Scientist: We have a nanobody against a KTSC domain-containing protein from Mucilaginibacter, with each chain numbered sequentially.

Target: MAPIKMHPYGKLGHDSGVVAYAFDKTSILLVFRDDHYYLYNSDKPGLQHVKKMIALAKKGEGLSTYISQHEDVRNNYKDRWTKSDFAEDLL

Starting design: DVQLQESGGGSVQAGGSLTLSCTASGLEVRKRVMGWYRQAPGKERELIATILEGGPTQYKDSVQGRFIITRDNTGDNTKSTVTLQMNRLKPEDTAVYYCNTYALFSTEETWGQGTRVTVSS

This is the structural model for those sequences.
């Protein structure tokens, strides 16, 4: 069982790369279809963006559009993980 | 490989407080999720709190507001210490508490040996 609680994202996700998210009051961790994880917090891109992203994630739509429309979010994440970062074995 | 050392268990009367500590040692430990589980007599082991550095901190509903998980990193990237502050303890909190860690992509988990907490009425 995965210890961190993930929420599924979106009911209409044919166009979205985001499949799941985890959050608290000041941070959001996004899981993308290609098994990349992106962390956004009050440091990067900043709390106002994070709060908006959490609201969009809970709504289930608009998050990918928000990220693509804001350059100061799209490339301004705090940390990123891929399968190769941990020498793998997810299957 | 990652190694875990737990401490801080013991006995306390209901309403009291205890602090548990877990130090993880290993490469890239700061990028790992750390968590606390507990297992009461006759019950399944249950997740009670998780923390990811720079990221979300999450709690089981039954401990939300009473337990606080925090993470202190030394200047050394090979160590990370997680603390569980347990307040307003109830007899129902009596259990063996286990520290746990995993990498986000992995199903492989590392577990501590457990520390016993007893809350008397």
């Amino acid at each position: 069982m995965a210890p961190i609680k993930m929420h599924p994202y979106g009911k209409l996700g044919h166009d979205s790369g985001v499949v799941a998210y985890a959050f608290d009051k000041t941070s959001i961790l996004l899981v993308f279809r290609d098994d990349h994880y992106y962390l956004y917090n009050s440091d990067k891109p900043g709390l106002q963006h994070v709060k908006k992203m959490i609201a969009l994630a809970k709504k289930g739509e608009g998050l990918s559009t928000y990220i693509s429309q804001h350059e100061d979010v799209r490339n301004n994440y705090k940390d990123r993980w891929t399968k190769s970062d941990f020498a793998e074995d997810l299957l | 490989d990652v190694q875990l050392q737990e401490s801080g268990g013991g006995s306390v009367q209901a309403g009291g407080s205890l602090t548990l500590s877990c130090t993880a040692s290993g490469l890239e430990v700061r990028k790992r999720v750390m968590g606390w589980y507990r297992q009461a007599p006759g019950k399944e082991r249950e997740l009670i709190a998780t923390i990811l550095e720079g990221g979300p901190t999450q709690y089981k509903d039954s401990v939300q507001g009473r337990f606080i998980i925090t993470r202190d990193n030394t200047g050394d990237n090979t160590k990370s210490t997680v603390t569980l502050q347990m307040n307003r303890l109830k007899p129902e909190d009596t259990a063996v508490y286990y520290c746990n860690t995993y990498a986000l992509f992995s199903t492989e988990e590392t577990w501590g040996q457990g520390t016993r907490v007893t809350v008397s009425s």

How does it sit?

Colleague: Every structure and effect here is computed, not measured. The binder's CDR2 loop lies against the target's strands, with P56 among target A22, F23, D24 and L29. In CDR3, L104 and F105 meet an aromatic patch of target Y37, W81 and F86, while binder L47, T50 and Y102 rest on target P3. This design is our reference until a candidate beats it.

Scientist: Take Q58L+Y102H+F105G+T107D. Q58 and Y102 hydrogen-bond to the target backbone at K5 and I4, F105 covers the aromatic patch, and T107 has no steady contact. Does this make the binder stickier?

Colleague: No, it is predicted to be far less sticky, with no reliable pose. Losing a large ring and hydrogen-bonding groups could each contribute.

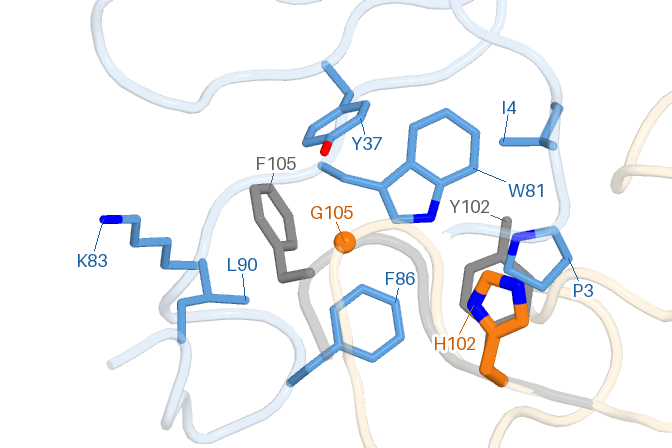
F105G and Y102H overlaid on the reference pose near target P3, Y37 and F86, with old side chains gray, new ones orange and target residues blue. Dashes in these pictures mark polar contacts in a single prediction; the text follows the consensus of the predictions, so the two can differ.

Scientist: G54, T57 and Q58 hydrogen-bond to target N41, D24 and K5, and Y102 to I4. Does G54S+T57P+Q58N+Y102F weaken binding?

Colleague: Yes, severely in the prediction, and no clear pose emerges. Proline has no backbone NH and phenylalanine no hydroxyl, so several hydrogen bonds may be at risk.

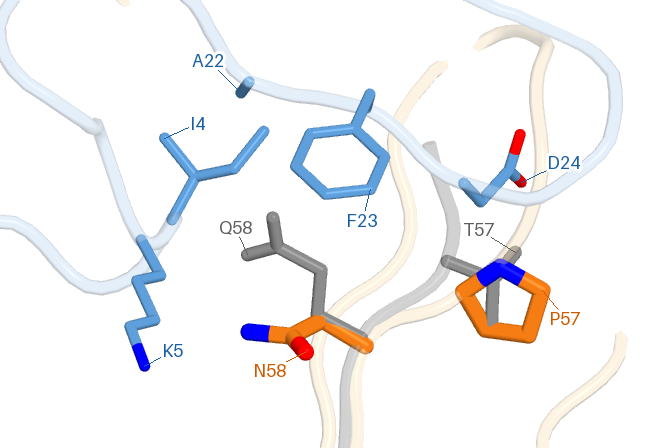
Q58N and T57P overlaid on the reference pose near target K5 and D24.

Scientist: T50 touches target P3, L52 touches L29 and W81, P56 sits on the strands, and F105 on the patch. Say what T50P+L52V+P56T+F105Y does to the interaction.

Colleague: It is expected to loosen greatly, leaving the placement uncertain. Four packing residues change together, so none can be singled out.

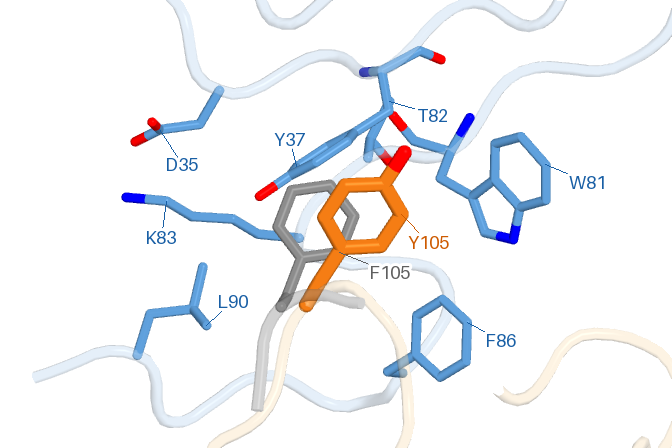
F105Y overlaid on the reference pose near target Y37, K83 and F86.

Scientist: What is your best estimate for T50F alone, replacing that threonine against target P3: strengthened, weakened or preserved binding?

Colleague: Much weakened, by this estimate, with no dependable pose. The ring may be too bulky, or the threonine's hydroxyl may matter.

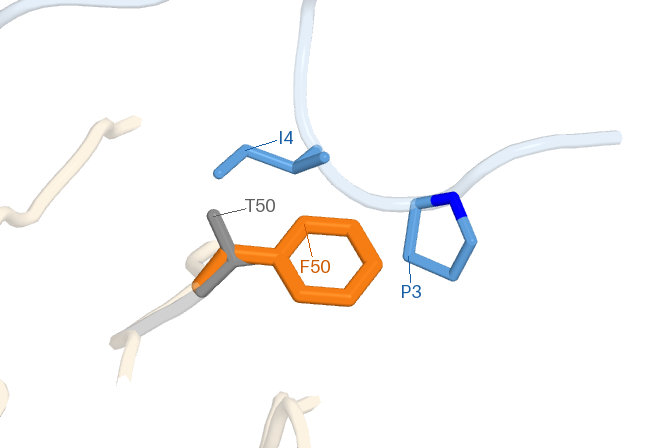
T50F overlaid on the reference pose beside target P3 and I4.

Scientist: G55 and T57 make backbone hydrogen bonds to target S27 and D24, P56 packs between them, and F105 covers the patch. Is binding diminished in G55V+P56F+T57V+F105G?

Colleague: Yes, predicted binding is diminished, though a pose survives. V55 meets target N41 and F56 stays on the strands, but V57 only grazes D24, and G105 hardly reaches Y37 and K83. Binder E28 and R32 gain contact with target F86, while G54 loses its bond to N41. The missing ring and hydrogen bonds probably outweigh the gains.

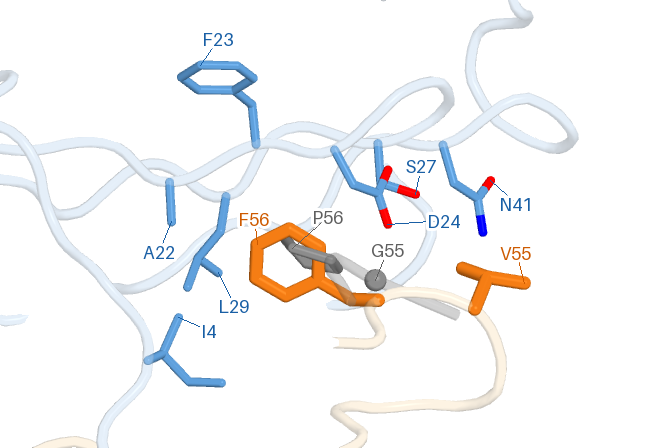
P56F and G55V near target A22, F23, D24, S27 and N41.

Scientist: G54 bonds to target N41, L104 contacts L29, Y37 and W81, F105 packs alongside, and E109 brushes M1 and P3. Is G54L+L104G+F105W+E109G stickier?

Colleague: No, far less sticky as modelled, and it finds no convincing position. Removing leucine while enlarging its neighbor could spoil the fit to the patch, though the other substitutions may contribute.

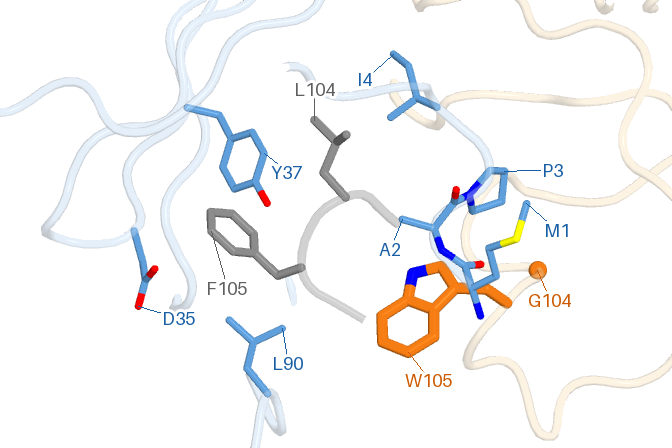
F105W and L104G overlaid on the reference pose, with target P3, D35 and Y37.

Scientist: Does G55H alone weaken binding? That glycine's backbone bonds to target S27.

Colleague: Yes, a large loss is predicted, with no trustworthy pose. Glycine permits backbone angles that other residues resist, which this turn may need.

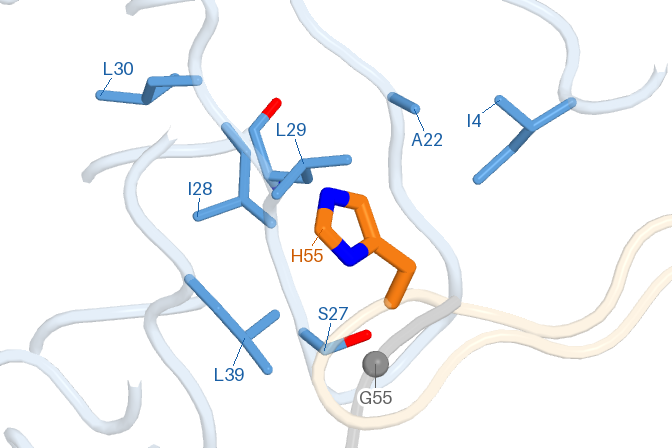
G55H overlaid on the reference pose near target S27, L29 and L39.

Scientist: F105 touches target D35, Y37, T82, K83 and F86. Say what F105E does to the interaction.

Colleague: It loosens sharply in the prediction, and the pose becomes unreliable. Glutamate could in principle pair with target K83, but it likely cannot replace a ring among aromatics, and target D35 may repel it.

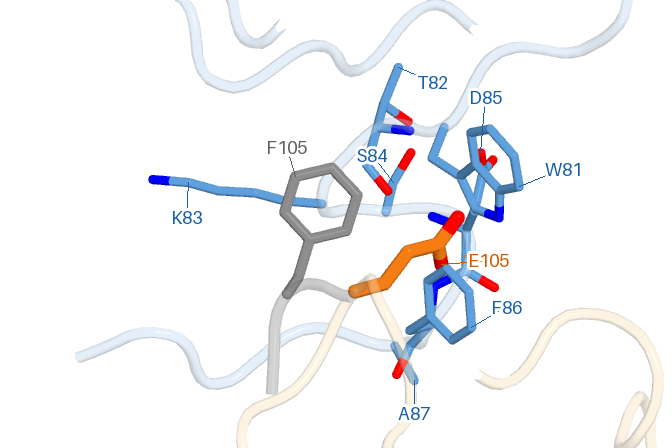
F105E overlaid on the reference pose near target W81, K83 and F86.

Scientist: What is your estimate for G54N+P56Y+Y102V+F105L? The old residues contact target N41, the strands, P3 and I4, and the patch, respectively.

Colleague: Binding weakens greatly by this estimate, without a settled pose. A crowded CDR2 turn or the lost ring at 105 might be responsible, but the effects are entangled.

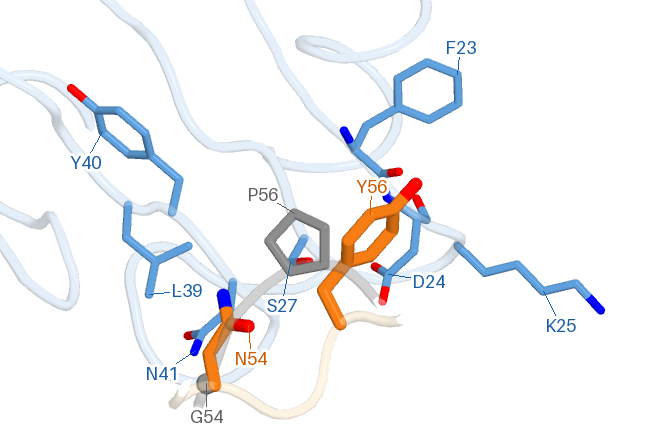
P56Y and G54N overlaid on the reference pose near target D24, S27 and N41.

Scientist: E109 only skims target M1 and P3. Is binding diminished in E109Y?

Colleague: No, predicted binding is about the same. Y109 rests against target P3, but this contact seems too peripheral to help. The substitution is not kept.

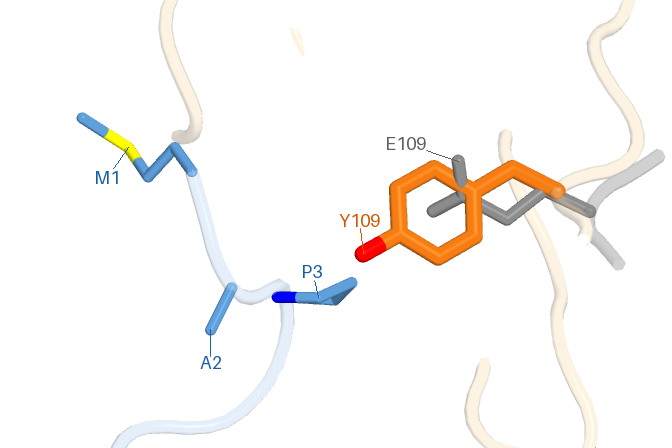
E109Y beside target M1, A2 and P3.

Scientist: Back to T50, on target P3. Does T50V make the binder stickier?

Colleague: No, it is expected to be much less sticky, with no credible pose. Valine is nearly threonine's size, so bulk cannot explain both this and T50F. The hydroxyl may support the binder's local structure, though the contacts do not show that.

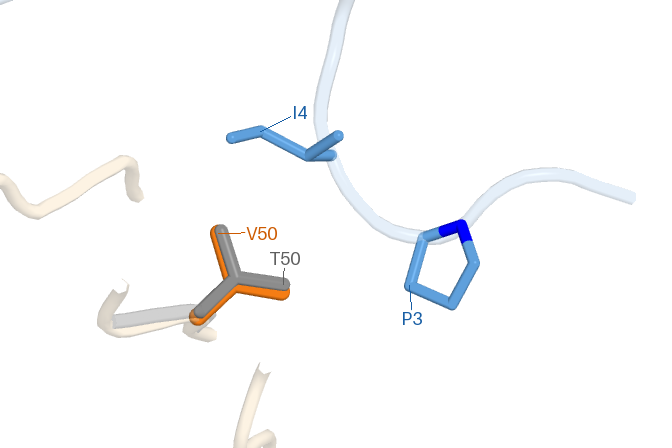
T50V overlaid on the reference pose beside target P3 and I4.

Scientist: P56 lies against target I4, A22, F23, D24 and L29. Does P56L weaken binding?

Colleague: No, binding looks unaffected in the prediction. L56 keeps target A22, F23 and L29 and adds L39, while binder E53 comes near the like-charged target D79. Another moderate-sized nonpolar residue apparently serves here, but the reference keeps proline.

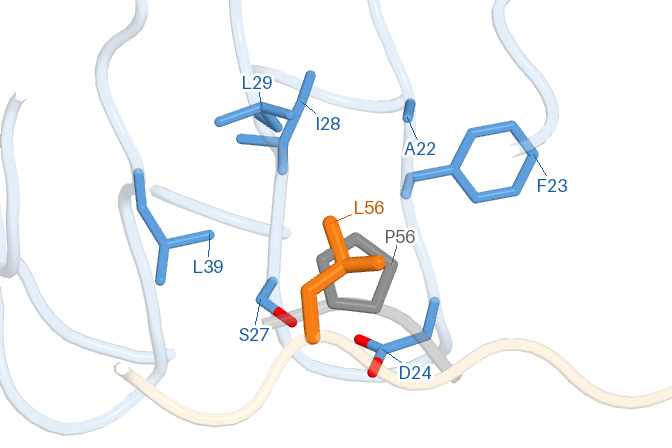
P56L among target A22, F23, L29 and L39.

Scientist: P56 sits on the strands, Q58 bonds to target K5, and L104 and F105 cover the patch. Say what P56G+Q58L+L104H+F105Y does.

Colleague: The modelled interaction loosens drastically, and no firm pose remains. Less packing, a lost hydrogen bond and greater polarity at the patch are all plausible causes.

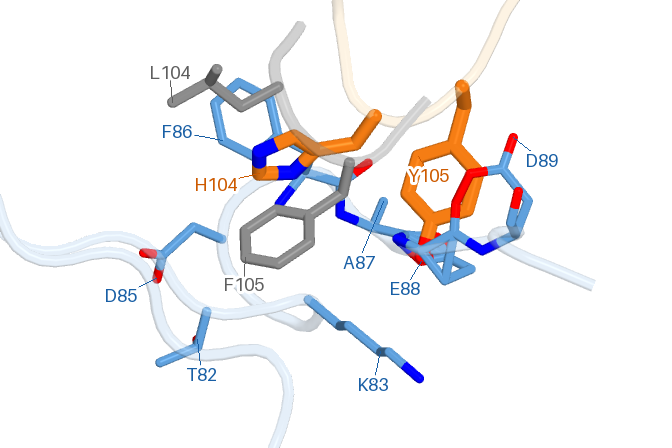
F105Y and L104H overlaid on the reference pose near target K83 and F86.

Scientist: What is your estimate for P56L+Y102F+L104K+S106Q? P56 contacts the strands, Y102 target P3 and I4, and L104 the patch, while S106 has no steady partner.

Colleague: Much weaker binding, by this estimate, and an uncertain pose. P56L is tolerated alone, so suspicion falls on the others, perhaps the lysine's charge in a hydrophobic site.

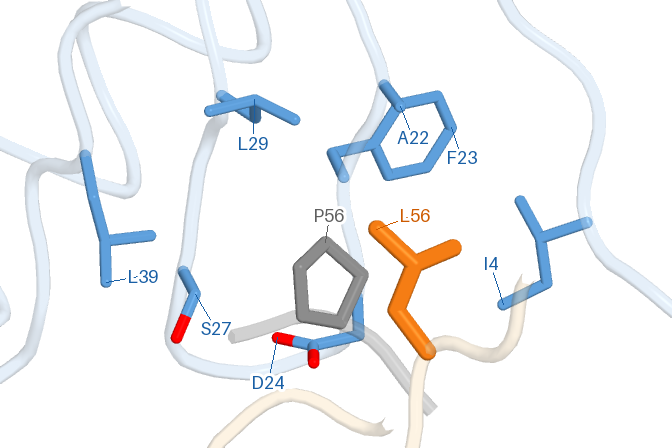
P56L near target A22, F23, L29 and L39.

Scientist: L104 nestles against target L29, Y37 and W81. Is binding diminished in L104Y?

Colleague: Yes, heavily diminished as computed, with no convincing pose. An aromatic site does not necessarily welcome another ring, and this one seems to suit leucine's size and nonpolar shape.

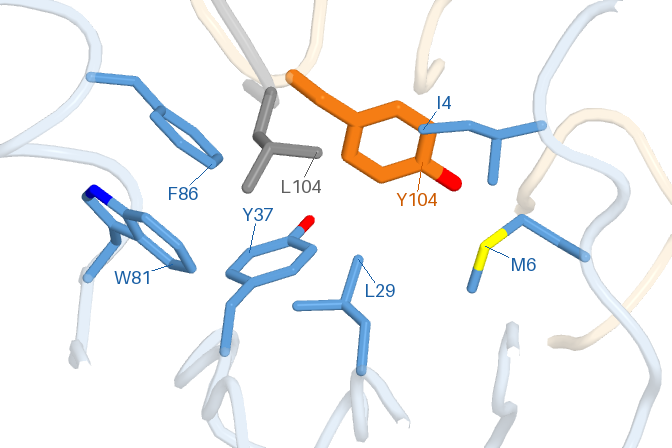
L104Y near target L29, Y37, W81 and F86.

Scientist: E28 has no steady contact, E53 grazes target L39, T57 bonds to D24, and Y102 touches P3 and bonds to I4. Is E28I+E53N+T57A+Y102V stickier?

Colleague: Yes, it is predicted to be stickier, and becomes the reference. I28 brushes target D85, N53 still grazes L39, and A57 keeps the D24 bond, which needs only backbone. V102 packs against target A2 and P3. Binder R30 gains a salt bridge to target D79, and K31 a hydrogen bond to the R80 backbone, although P56 and L104 lose some packing. Removing two negative charges may ease the approach to an acidic surface, but no substitution can take sole credit.

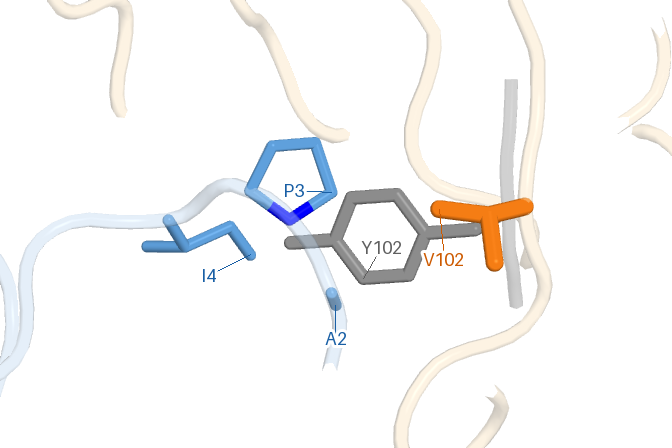
Y102V beside target A2, P3 and I4.

Scientist: In this reference, R32 forms a salt bridge with target D89. Does R32K weaken binding?

Colleague: No, it strengthens predicted binding, and this candidate becomes the reference. K32 gives up the bridge and only lightly touches target F86, so its contacts do not explain the gain. Perhaps CDR1 settles better without that tether.

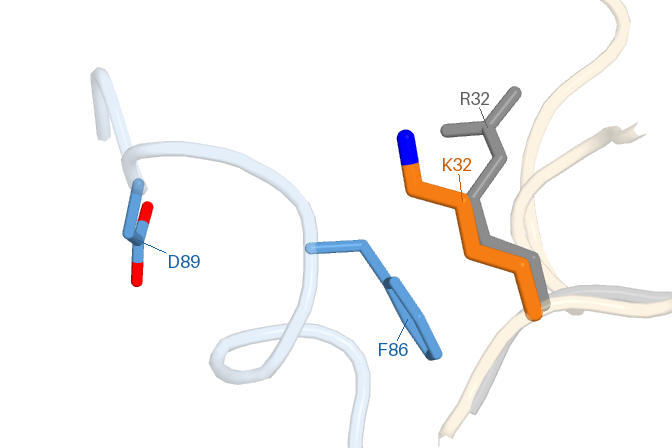
R32K near target F86 and D89.

Scientist: G55 now just brushes target S27 and L39. Say what G55V does to the interaction.

Colleague: It is expected to loosen greatly, with no reliable pose, so glycine stays. As with G55H, the turn may resist a side chain, although the earlier combination containing G55V does retain a pose.

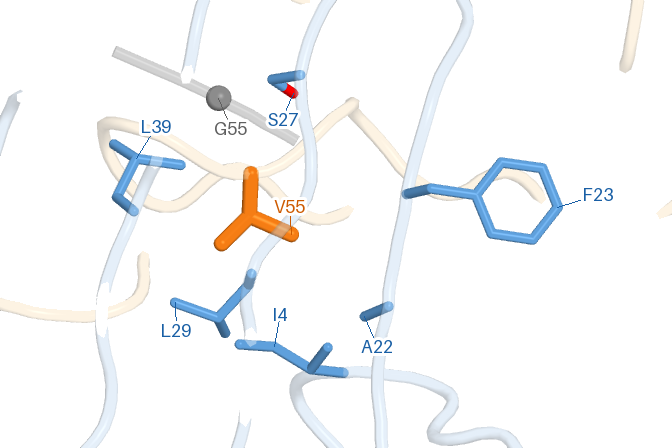
G55V overlaid on the reference pose near target S27, L29 and L39.

Scientist: Which design comes out best overall?

Colleague: The one carrying E28I+R32K+E53N+T57A+Y102V. Its predicted binding is far better than the starting design's, with moderate confidence in the interface.

Final design: DVQLQESGGGSVQAGGSLTLSCTASGLIVRKKVMGWYRQAPGKERELIATILNGGPAQYKDSVQGRFIITRDNTGDNTKSTVTLQMNRLKPEDTAVYYCNTVALFSTEETWGQGTRVTVSS

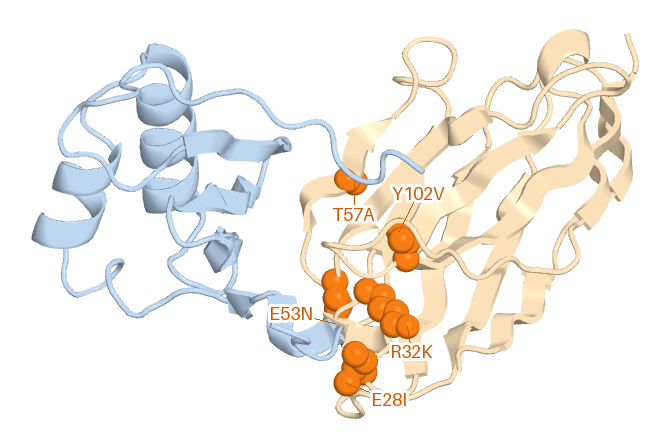
The whole final complex, with the target pale blue, the binder pale orange and side chains that differ from the start as orange spheres.

Scientist: What does this target want from a binder?

Colleague: The predictions favor leucine at 104 and phenylalanine at 105 against target Y37, W81 and F86, with L52 also on W81 and I28 on F86. They favor positive R30 and K31 facing target D79, and lysine over arginine at 32.

Along the target's strands, they favor a compact CDR2 turn, with glycines at 54 and 55 and proline or leucine at 56. Backbone hydrogen bonds run from binder 54 and 57 to target N41 and D24, so alanine suffices at 57. Near the target's N-terminus, T50 rests on P3 and Q58 bonds to the K5 backbone.

The substitutions to avoid, by these predictions, are valine or phenylalanine at 50, bulk at 55, tyrosine at 104 and negative charge at 105.